# Side-chain changes in a nanobody designed against a Panacea domain protein

The target is a bacterial antitoxin SocA-like Panacea domain-containing protein, or possibly one domain of it.

Target sequence: MEKINSYDYKATDIANWFLCHIDRDAGDSITHLKLQKLLYYAQAWCIVLSGKSLFEDDFEAWSHGPVLPGIYHDYKHFGFEALPSCDCINNIEEEVENILDEVRRVYGEKSAKYLEELTHHEAPWIEARNGLPLEVRCSNIISKENMLRFYSEMLQENEG

Starting nanobody: QLQLVESGGGLVQPGGSLRLSCAASGFTFSKAFMAWVRQPHGKGLEYIATIGWDSGDSWYSDSVKGRFTISRDNAKNTLYLQMNSLKPEDTAMYYCARLTLSYSHYLFAYKGQGTQVTVSS

Predicted complex (target, then binder):
Amino acid sequence: MEKINSYDYKATDIANWFLCHIDRDAGDSITHLKLQKLLYYAQAWCIVLSGKSLFEDDFEAWSHGPVLPGIYHDYKHFGFEALPSCDCINNIEEEVENILDEVRRVYGEKSAKYLEELTHHEAPWIEARNGLPLEVRCSNIISKENMLRFYSEMLQENEG
Amino acid sequence: QLQLVESGGGLVQPGGSLRLSCAASGFTFSKAFMAWVRQPHGKGLEYIATIGWDSGDSWYSDSVKGRFTISRDNAKNTLYLQMNSLKPEDTAMYYCARLTLSYSHYLFAYKGQGTQVTVSS
């Protein structure tokens, strides 16, 4: 019986990594909604690339895309404002940090709204909604197994 | 130039074993995520095993879990797939792949020409 094993990181460790590694001097910022999407794609690609999730926490299929409720409660009081910086105390393994760095480069330039729309068109969120209309709230879990299946199927052949 | 060369395929009876190899060049192999994928004749690619930089971090599809083992030798720039308890449904072209993210947020896989595995009595 296979389970997707997890690294021992807390979701807050990964959140702090993103908040620490944004170029604020160049004017970049991360809102709460954008942080949630970066965490979601970090989890998805960590599973695909390494076979392990970053953390045990599950994303829920909220109206505005995948959300970690614990992170939501930590940051909801900032509303739509940019989140503050944090100390760069790095306890992230080099292999995982490479994954986070790639996620930051690929997704970090996209708006939170773009990323929300992207998740709305991907099977893991859609299937977890289970036919609920967009405006209906739910706490349905986006399974790690569905994330692995969908994102591993985005494999593209070498075109030379 | 990035190159991946698969070898070790062949004809084998059900229940038999094969060991595939993939020689890699043109990139820093020891800092690349690697995978095996297969394509049965007339069907799409099936993603069957991945391995992180360390041989201990690996994932297997349900279709091969317990029977196949992915491994790597970073000193030789070589990826391996040990296939045991082979079944007729394992018949496919097998490809070695390098995994990476790109500007389009799709997972890119670079595969070689493949090596054919045929399992039949």
């Amino acid at each position: 019986m296979e389970k997707i094993n997890s690294y021992d990181y807390k979701a807050t460790d990964i959140a702090n990594w993103f908040l620490c590694h944004i170029d604020r001097d160049a004017g970049d910022s991360i809102t709460h909604l954008k942080l949630q999407k970066l965490l979601y794609y970090a989890q998805a690609w960590c599973i695909v690339l390494s076979g392990k999730s970053l953390f045990e926490d599950d994303f829920e299929a909220w109206s505005h895309g995948p959300v970690l409720p614990g992170i939501y409660h930590d940051y909801k009081h900032f509303g739509f404002e940019a989140l503050p910086s944090c100390d760069c105390i790095n306890n992230i393994e080099e292999e995982v940090e490479n994954i986070l760095d790639e996620v930051r480069r690929v997704y970090g330039e996209k708006s939170a709204k773009y990323l929300e729309e992207l998740t709305h068109h991907e099977a893991p969120w859609i299937e977890a909604r289970n036919g609920l209309p967009l405006e209906v709230r739910c706490s349905n879990i986006i399974s790690k197994e569905n994330m692995l299946r969908f994102y591993s199927e985005m494999l593209q052949e070498n075109e030379g | 130039q990035l190159q991946l060369v698969e070898s070790g395929g062949g004809l084998v009876q059900p229940g038999g074993s094969l060991r595939l190899s993939c020689a890699a060049s043109g990139f820093t192999f020891s800092k690349a995520f690697m995978a095996w994928v297969r394509q049965p004749h007339g069907k799409g690619l099936e993603y069957i095993a991945t391995i992180g930089w360390d041989s201990g971090d690996s994932w297997y599809s349900d279709s091969v879990k317990g029977r196949f083992t992915i491994s790597r030798d970073n000193a030789k720039n070589t990826l391996y797939l040990q296939m045991n308890s082979l079944k007729p449904e394992d018949t496919a072209m097998y490809y070695c792949a390098r995994l990476t993210l790109s500007y389009s947020h799709y997972l890119f896989a670079y595969k070689g020409q493949g090596t054919q595995v045929t399992v039949s009595s």

The site on the target combines hydrophobic helical residues (W45, V48, L49, I99, V106), acidic ones (E94, E95, E102) and a strand running from L155 to N158. Numbering is sequential along each chain and follows no antibody scheme.

Every structure and binding outcome described here comes from computational prediction, and none is measured. Each variant is built on and compared with the template, the best design so far.

## W53Q+H105I

Binder W53 rests against target E94, E95 and N98, with a backbone hydrogen bond to E95, while H105 meets target Y107 and L118. With glutamine and isoleucine in their places, predicted binding is far weaker. The variant cannot be placed reliably, and either change could be responsible.

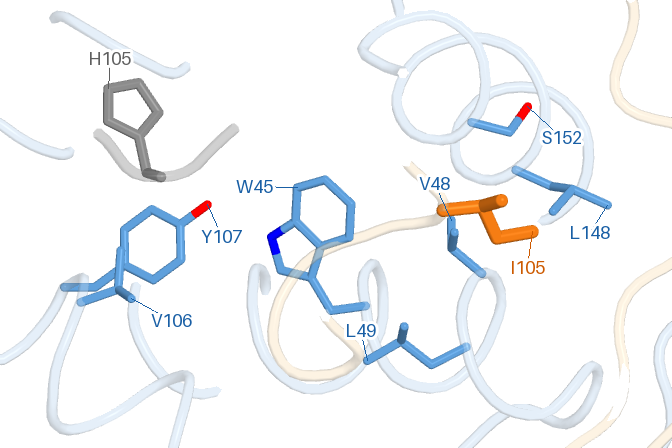
H105I overlaid on the template's pose near target W45, V106 and Y107, with the old side chain gray, the new one orange and target residues blue. The close-ups each come from a single predicted structure, whose polar contacts are dashed; the text follows the consensus of the predictions, so the two can differ.

## K31N

Asparagine replaces the binder lysine that forms a salt bridge with target E94. The result is a large predicted loss. No dependable complex emerges, but a shorter, neutral side chain cannot keep the charge pair, which may explain the outcome.

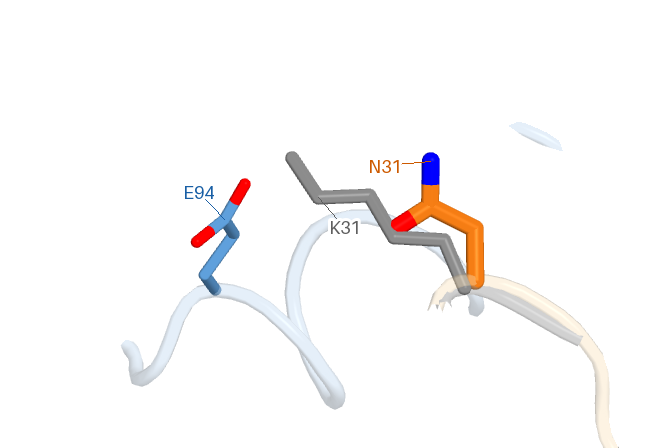
K31N on the template's pose, beside target E94.

## F33L

Binder F33, here exchanged for leucine, lies against target L49, E95 and I99. This variant is predicted to bind far worse. Its contacts are uncertain, although leucine probably covers this partly hydrophobic patch less fully than a broad ring.

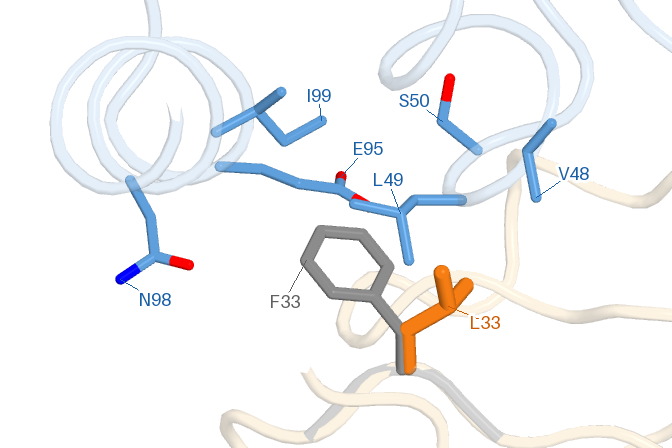
F33L on the template's pose, among target L49, E95 and I99.

## G52Y+W59R

Tyrosine replaces binder G52, which grazes target L49 and E95, and arginine replaces W59, which contacts target G51 and L148. Together they are predicted to diminish binding greatly. With no reliable placement, crowding at position 52 and lost aromatic packing at 59 both remain plausible.

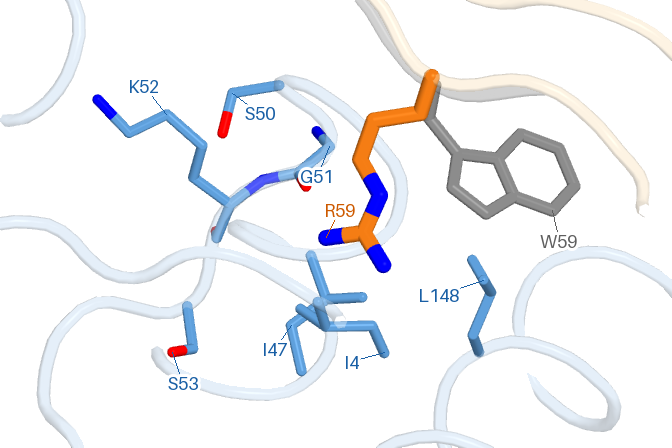
W59R on the template's pose, near target G51, K52 and L148.

## S102Y+L107P

Binder S102, which only brushes target V106, becomes tyrosine. L107, which touches target W45 and pairs its backbone with that of Q156, becomes proline. Predicted binding is much weaker, with no settled pose. Proline lacks an amide hydrogen and may disrupt the strand pairing, though the tyrosine could also contribute.

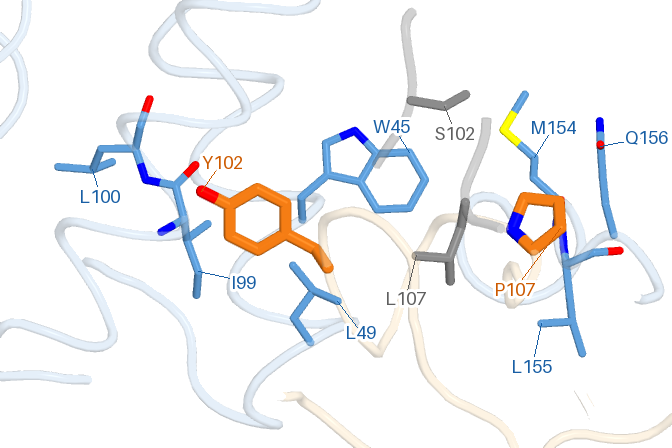
S102Y+L107P on the template's pose, with target W45, M154, L155 and Q156.

## Y103L

Binder Y103 has only marginal contact with target V106. Changing it to leucine brings a large predicted loss and leaves the pose uncertain. The contacts do not explain this result.

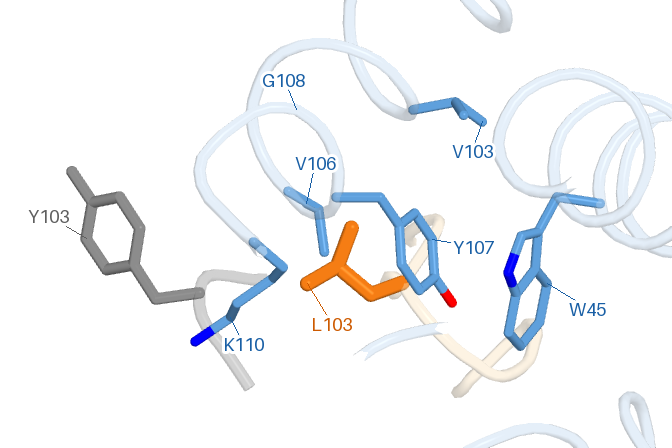
Y103L on the template's pose, near target V106, Y107 and K110.

## L101F

Binder L101 sits among target W45, E102, V103 and V106. With phenylalanine there, the nanobody is predicted to bind much worse. No trustworthy arrangement is found, perhaps because the rigid ring is too large for a space that accommodates leucine.

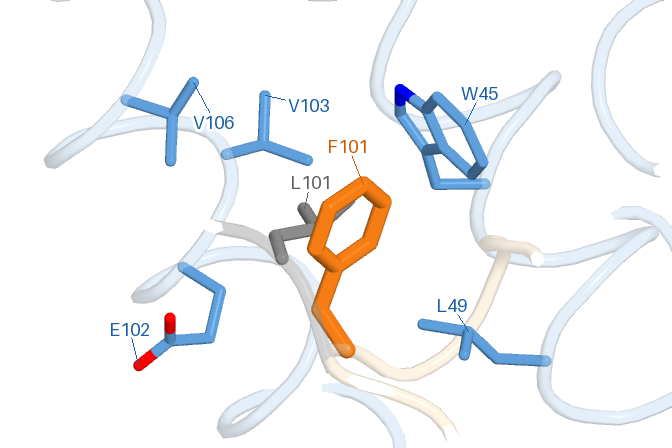
L101F on the template's pose, among target W45, E102, V103 and V106.

## W53N

Asparagine replaces the binder tryptophan that spans target E94, E95 and N98. Predicted binding is far weaker, and the new contacts cannot be assigned. Together with the earlier glutamine variant, this suggests that an amide offers too little surface against this helix.

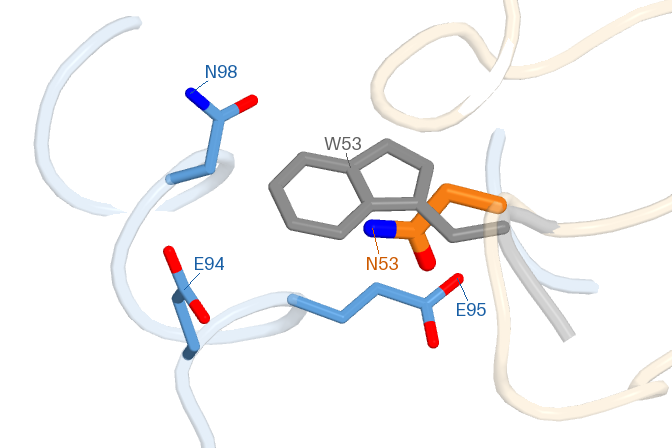
W53N on the template's pose, facing target E94, E95 and N98.

## G52D+L99P

Aspartate replaces binder G52, at the edge of target L49 and E95, and proline replaces L99, which leans on target L49. The pair gives a large predicted loss and no credible complex. Aspartate may repel E95, and proline may distort the binder's loop, but the effects cannot be separated.

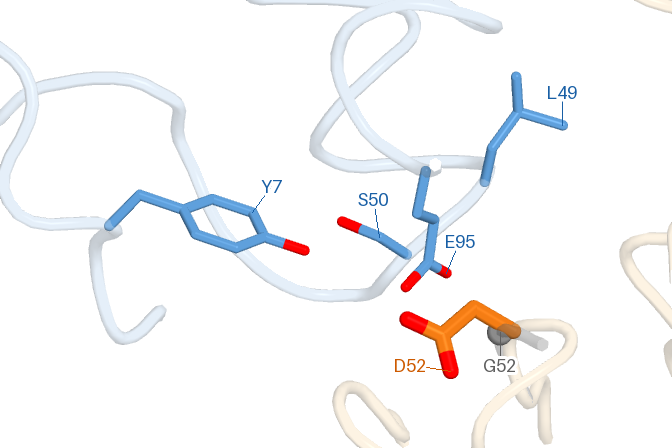
G52D on the template's pose, near target L49, S50 and E95.

## D54S+H105G

Binder D54, which scarcely reaches target E95, becomes serine, and H105, against target Y107 and L118, becomes glycine. This variant is predicted to bind better and replaces the starting design as the template.

S54 sits against target E95 and hydrogen-bonds to it, including through the backbone. G105 only skims target W45, V106, Y107 and M154, while binder K31 gains packing against target E94. Exchanging a negative charge for a hydroxyl beside a glutamate is a plausible benefit, although neither change is tested alone.

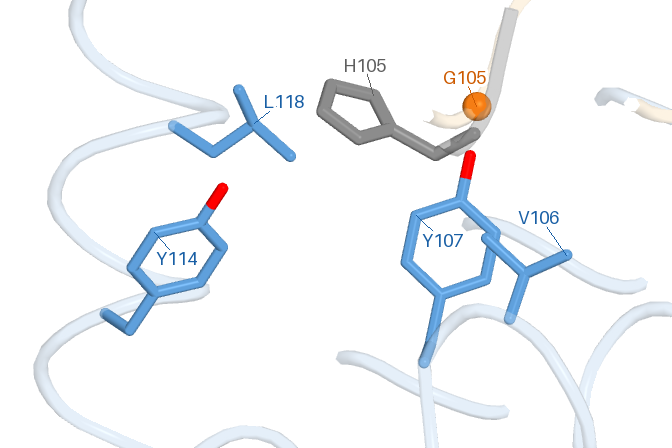
H105G beside target V106, Y107, Y114 and L118.

## G105K

Lysine replaces the new binder glycine, which lightly touches target W45, V106, Y107 and M154. The change is predicted to diminish binding sharply, and no reliable pose remains. Since histidine is accommodated in the starting design, the difficulty may be a long, charged side chain beside largely hydrophobic residues.

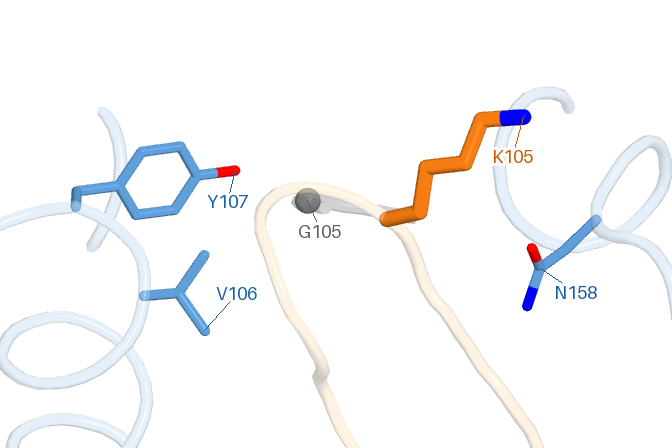
G105K near target V106, Y107 and N158.

## W59F+L101F

Binder W59 contacts target G51 and L148, while L101 meets target W45, E102, V103 and V106 and has a backbone hydrogen bond to R105. With phenylalanine at both positions, predicted binding is far weaker and the placement doubtful. L101F alone gives a similar result on the earlier template, so it may suffice here, leaving the effect of W59F unknown.

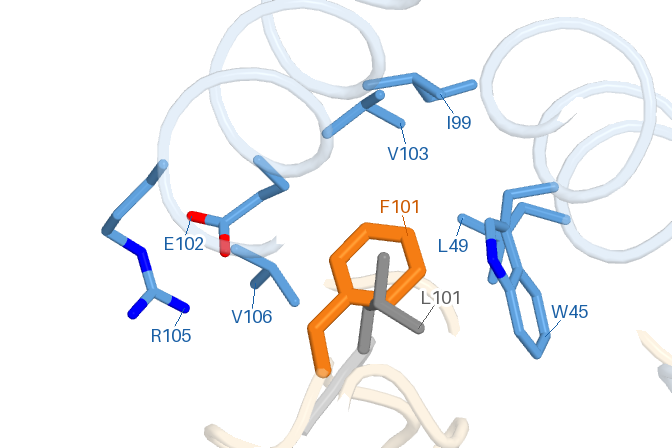
L101F among target W45, E102, R105 and V106.

## Y106R

Binder Y106, which lies against target M154, becomes arginine. The outcome is a predicted gain, and the change is carried forward. R106 packs against target L155, and binder Y47 gains a hydrogen bond to the backbone of target V48. No new salt bridge appears, so the benefit may come from fitting a long, flexible side chain along the strand.

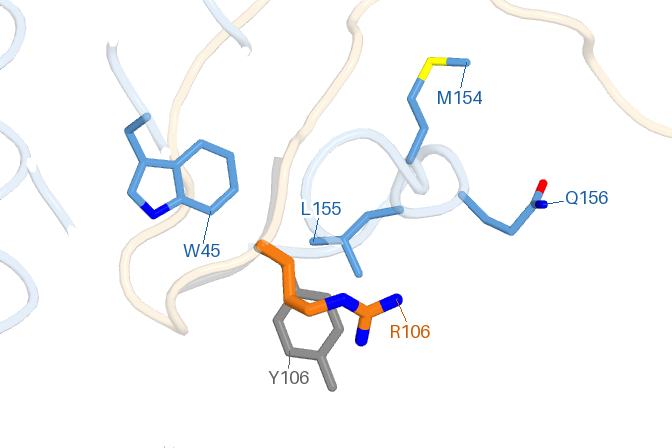
Y106R alongside target M154, L155 and Q156.

## W53F+D57V

Phenylalanine replaces binder W53, which now contacts target E95 and N98. Valine replaces D57, which touches target K52 and forms a salt bridge with it. The pair is predicted to boost binding, and both changes enter the template.

F53 covers target E94 and E95 and keeps the backbone hydrogen bond to E95, whereas V57 merely grazes target S50. Binder S55 gains a backbone hydrogen bond to target E95, and S58 bonds to the backbone of target L49. Binder Y47 trades its contacts with target V48 and S152 for L155, and F33 loses contact with target S50.

Unlike the amides, phenylalanine preserves an aromatic face at position 53. The new hydrogen bonds may outweigh the lost salt bridge, but neither change can be credited alone.

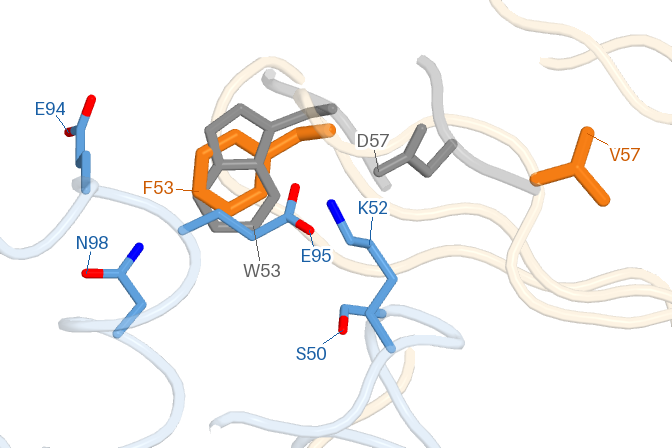
W53F+D57V with target S50, K52, E94, E95 and N98.

## S58T

Binder S58 hydrogen-bonds to the backbone of target L49 and rests on S50. With threonine there, the variant is predicted to bind far worse.

T58 makes no consistent target contact. Binder W59 loses its hold on target V48 and S152, and S102 its hydrogen bond to target Q156, although F53 and L107 gain packing against target N98 and S152, respectively. The added methyl group probably keeps the hydroxyl from approaching the target backbone.

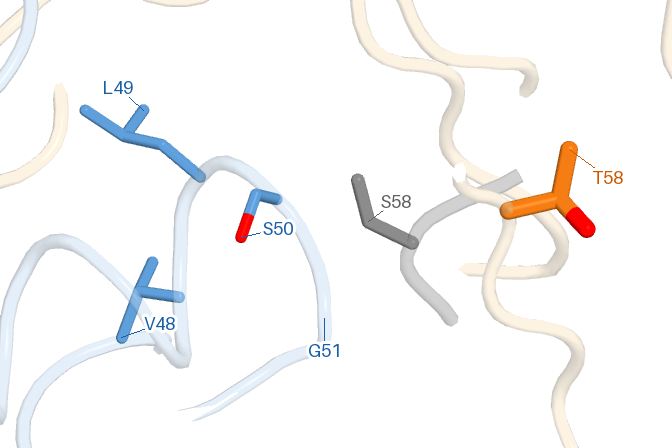
S58T beside target V48, L49, S50 and G51.

## W59S

Serine replaces binder W59, which hydrogen-bonds to the backbone of target V48 and covers L148 and S152. Predicted binding is weaker.

S59 only brushes target I47, V48, G51 and L148. Binder L45 and Y47 lose contact with target L155, and S58 loses its bond to target L49. New contacts from binder Y47, T50 and V57 to target S152, V48 and G51, respectively, seem to compensate only partly for the missing indole.

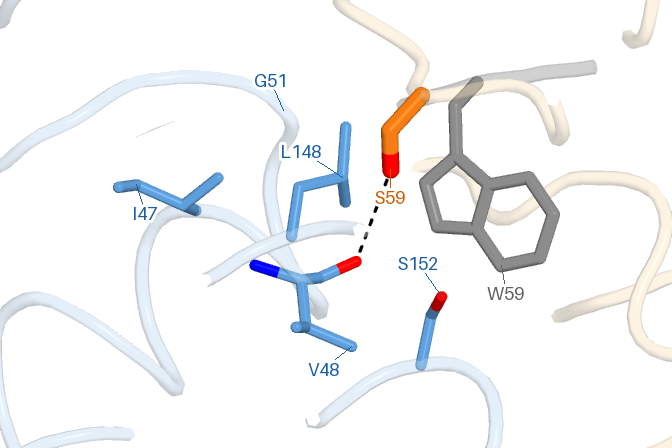
W59S near target V48, G51, L148 and S152.

## S58Y+Y103F

Tyrosine replaces binder S58, the partner of target L49 and S50. Phenylalanine replaces Y103, which is in glancing contact with target R105, V106, E109 and K110. A large predicted loss follows.

Y58 hardly reaches target S50, while F103 packs against target E109. Hydrogen bonds from binder S55 to target E95 and from W59 to target V48 disappear, as does the packing of K31 against target E94, though binder Y47, F53 and W59 gain other packing. Given the threonine result, losing the small serine is a likely cause, but Y103F may contribute.

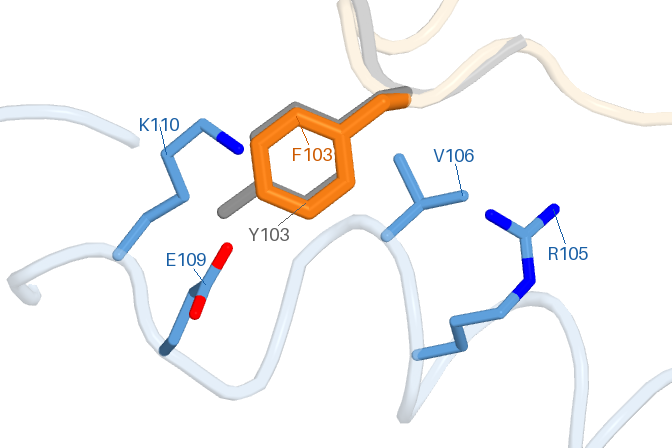
Y103F near target R105, V106, E109 and K110.

## The resulting design

The best design carries W53F+D54S+D57V+H105G+Y106R. It is predicted to bind far better than the starting nanobody, with moderate confidence in the modelled interface.

Final sequence: QLQLVESGGGLVQPGGSLRLSCAASGFTFSKAFMAWVRQPHGKGLEYIATIGFSSGVSWYSDSVKGRFTISRDNAKNTLYLQMNSLKPEDTAMYYCARLTLSYSGRLFAYKGQGTQVTVSS

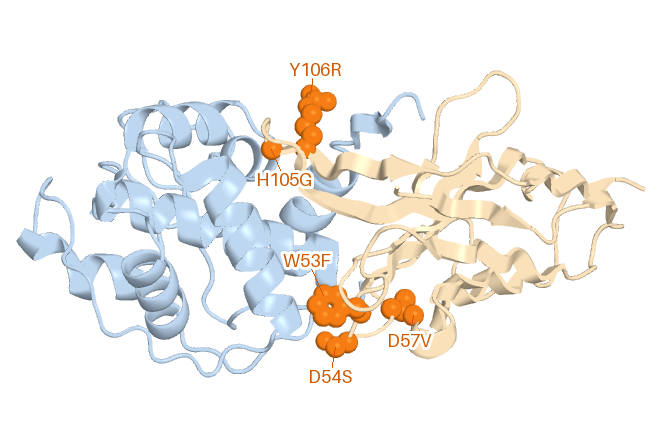
The final complex, with the target pale blue, the binder pale orange and side chains that differ from the start as orange spheres.

## What this target wants from a binder

Around target E94 and E95, the predictions favor a positive charge at binder position 31, aromatic rings at 33 and 53, and small hydroxyl side chains at 54 and 55. Along the backbone of target V48 and L49, they favor serine at binder position 58 and tryptophan at 59. Binder leucines 101 and 107 cover target W45, and the backbone at 107 and 109 pairs with the target strand, beside which arginine is preferred to tyrosine at 106. Support for binder F53, S54, V57 and G105 comes only from paired changes.

The predictions disfavor amides at binder positions 31 and 53, leucine at 33 or 103, enlargement at 58 or 101, serine at 59 and lysine at 105. With less certainty, because they occur only in pairs, they also argue against replacing G52 or introducing proline at 99 or 107.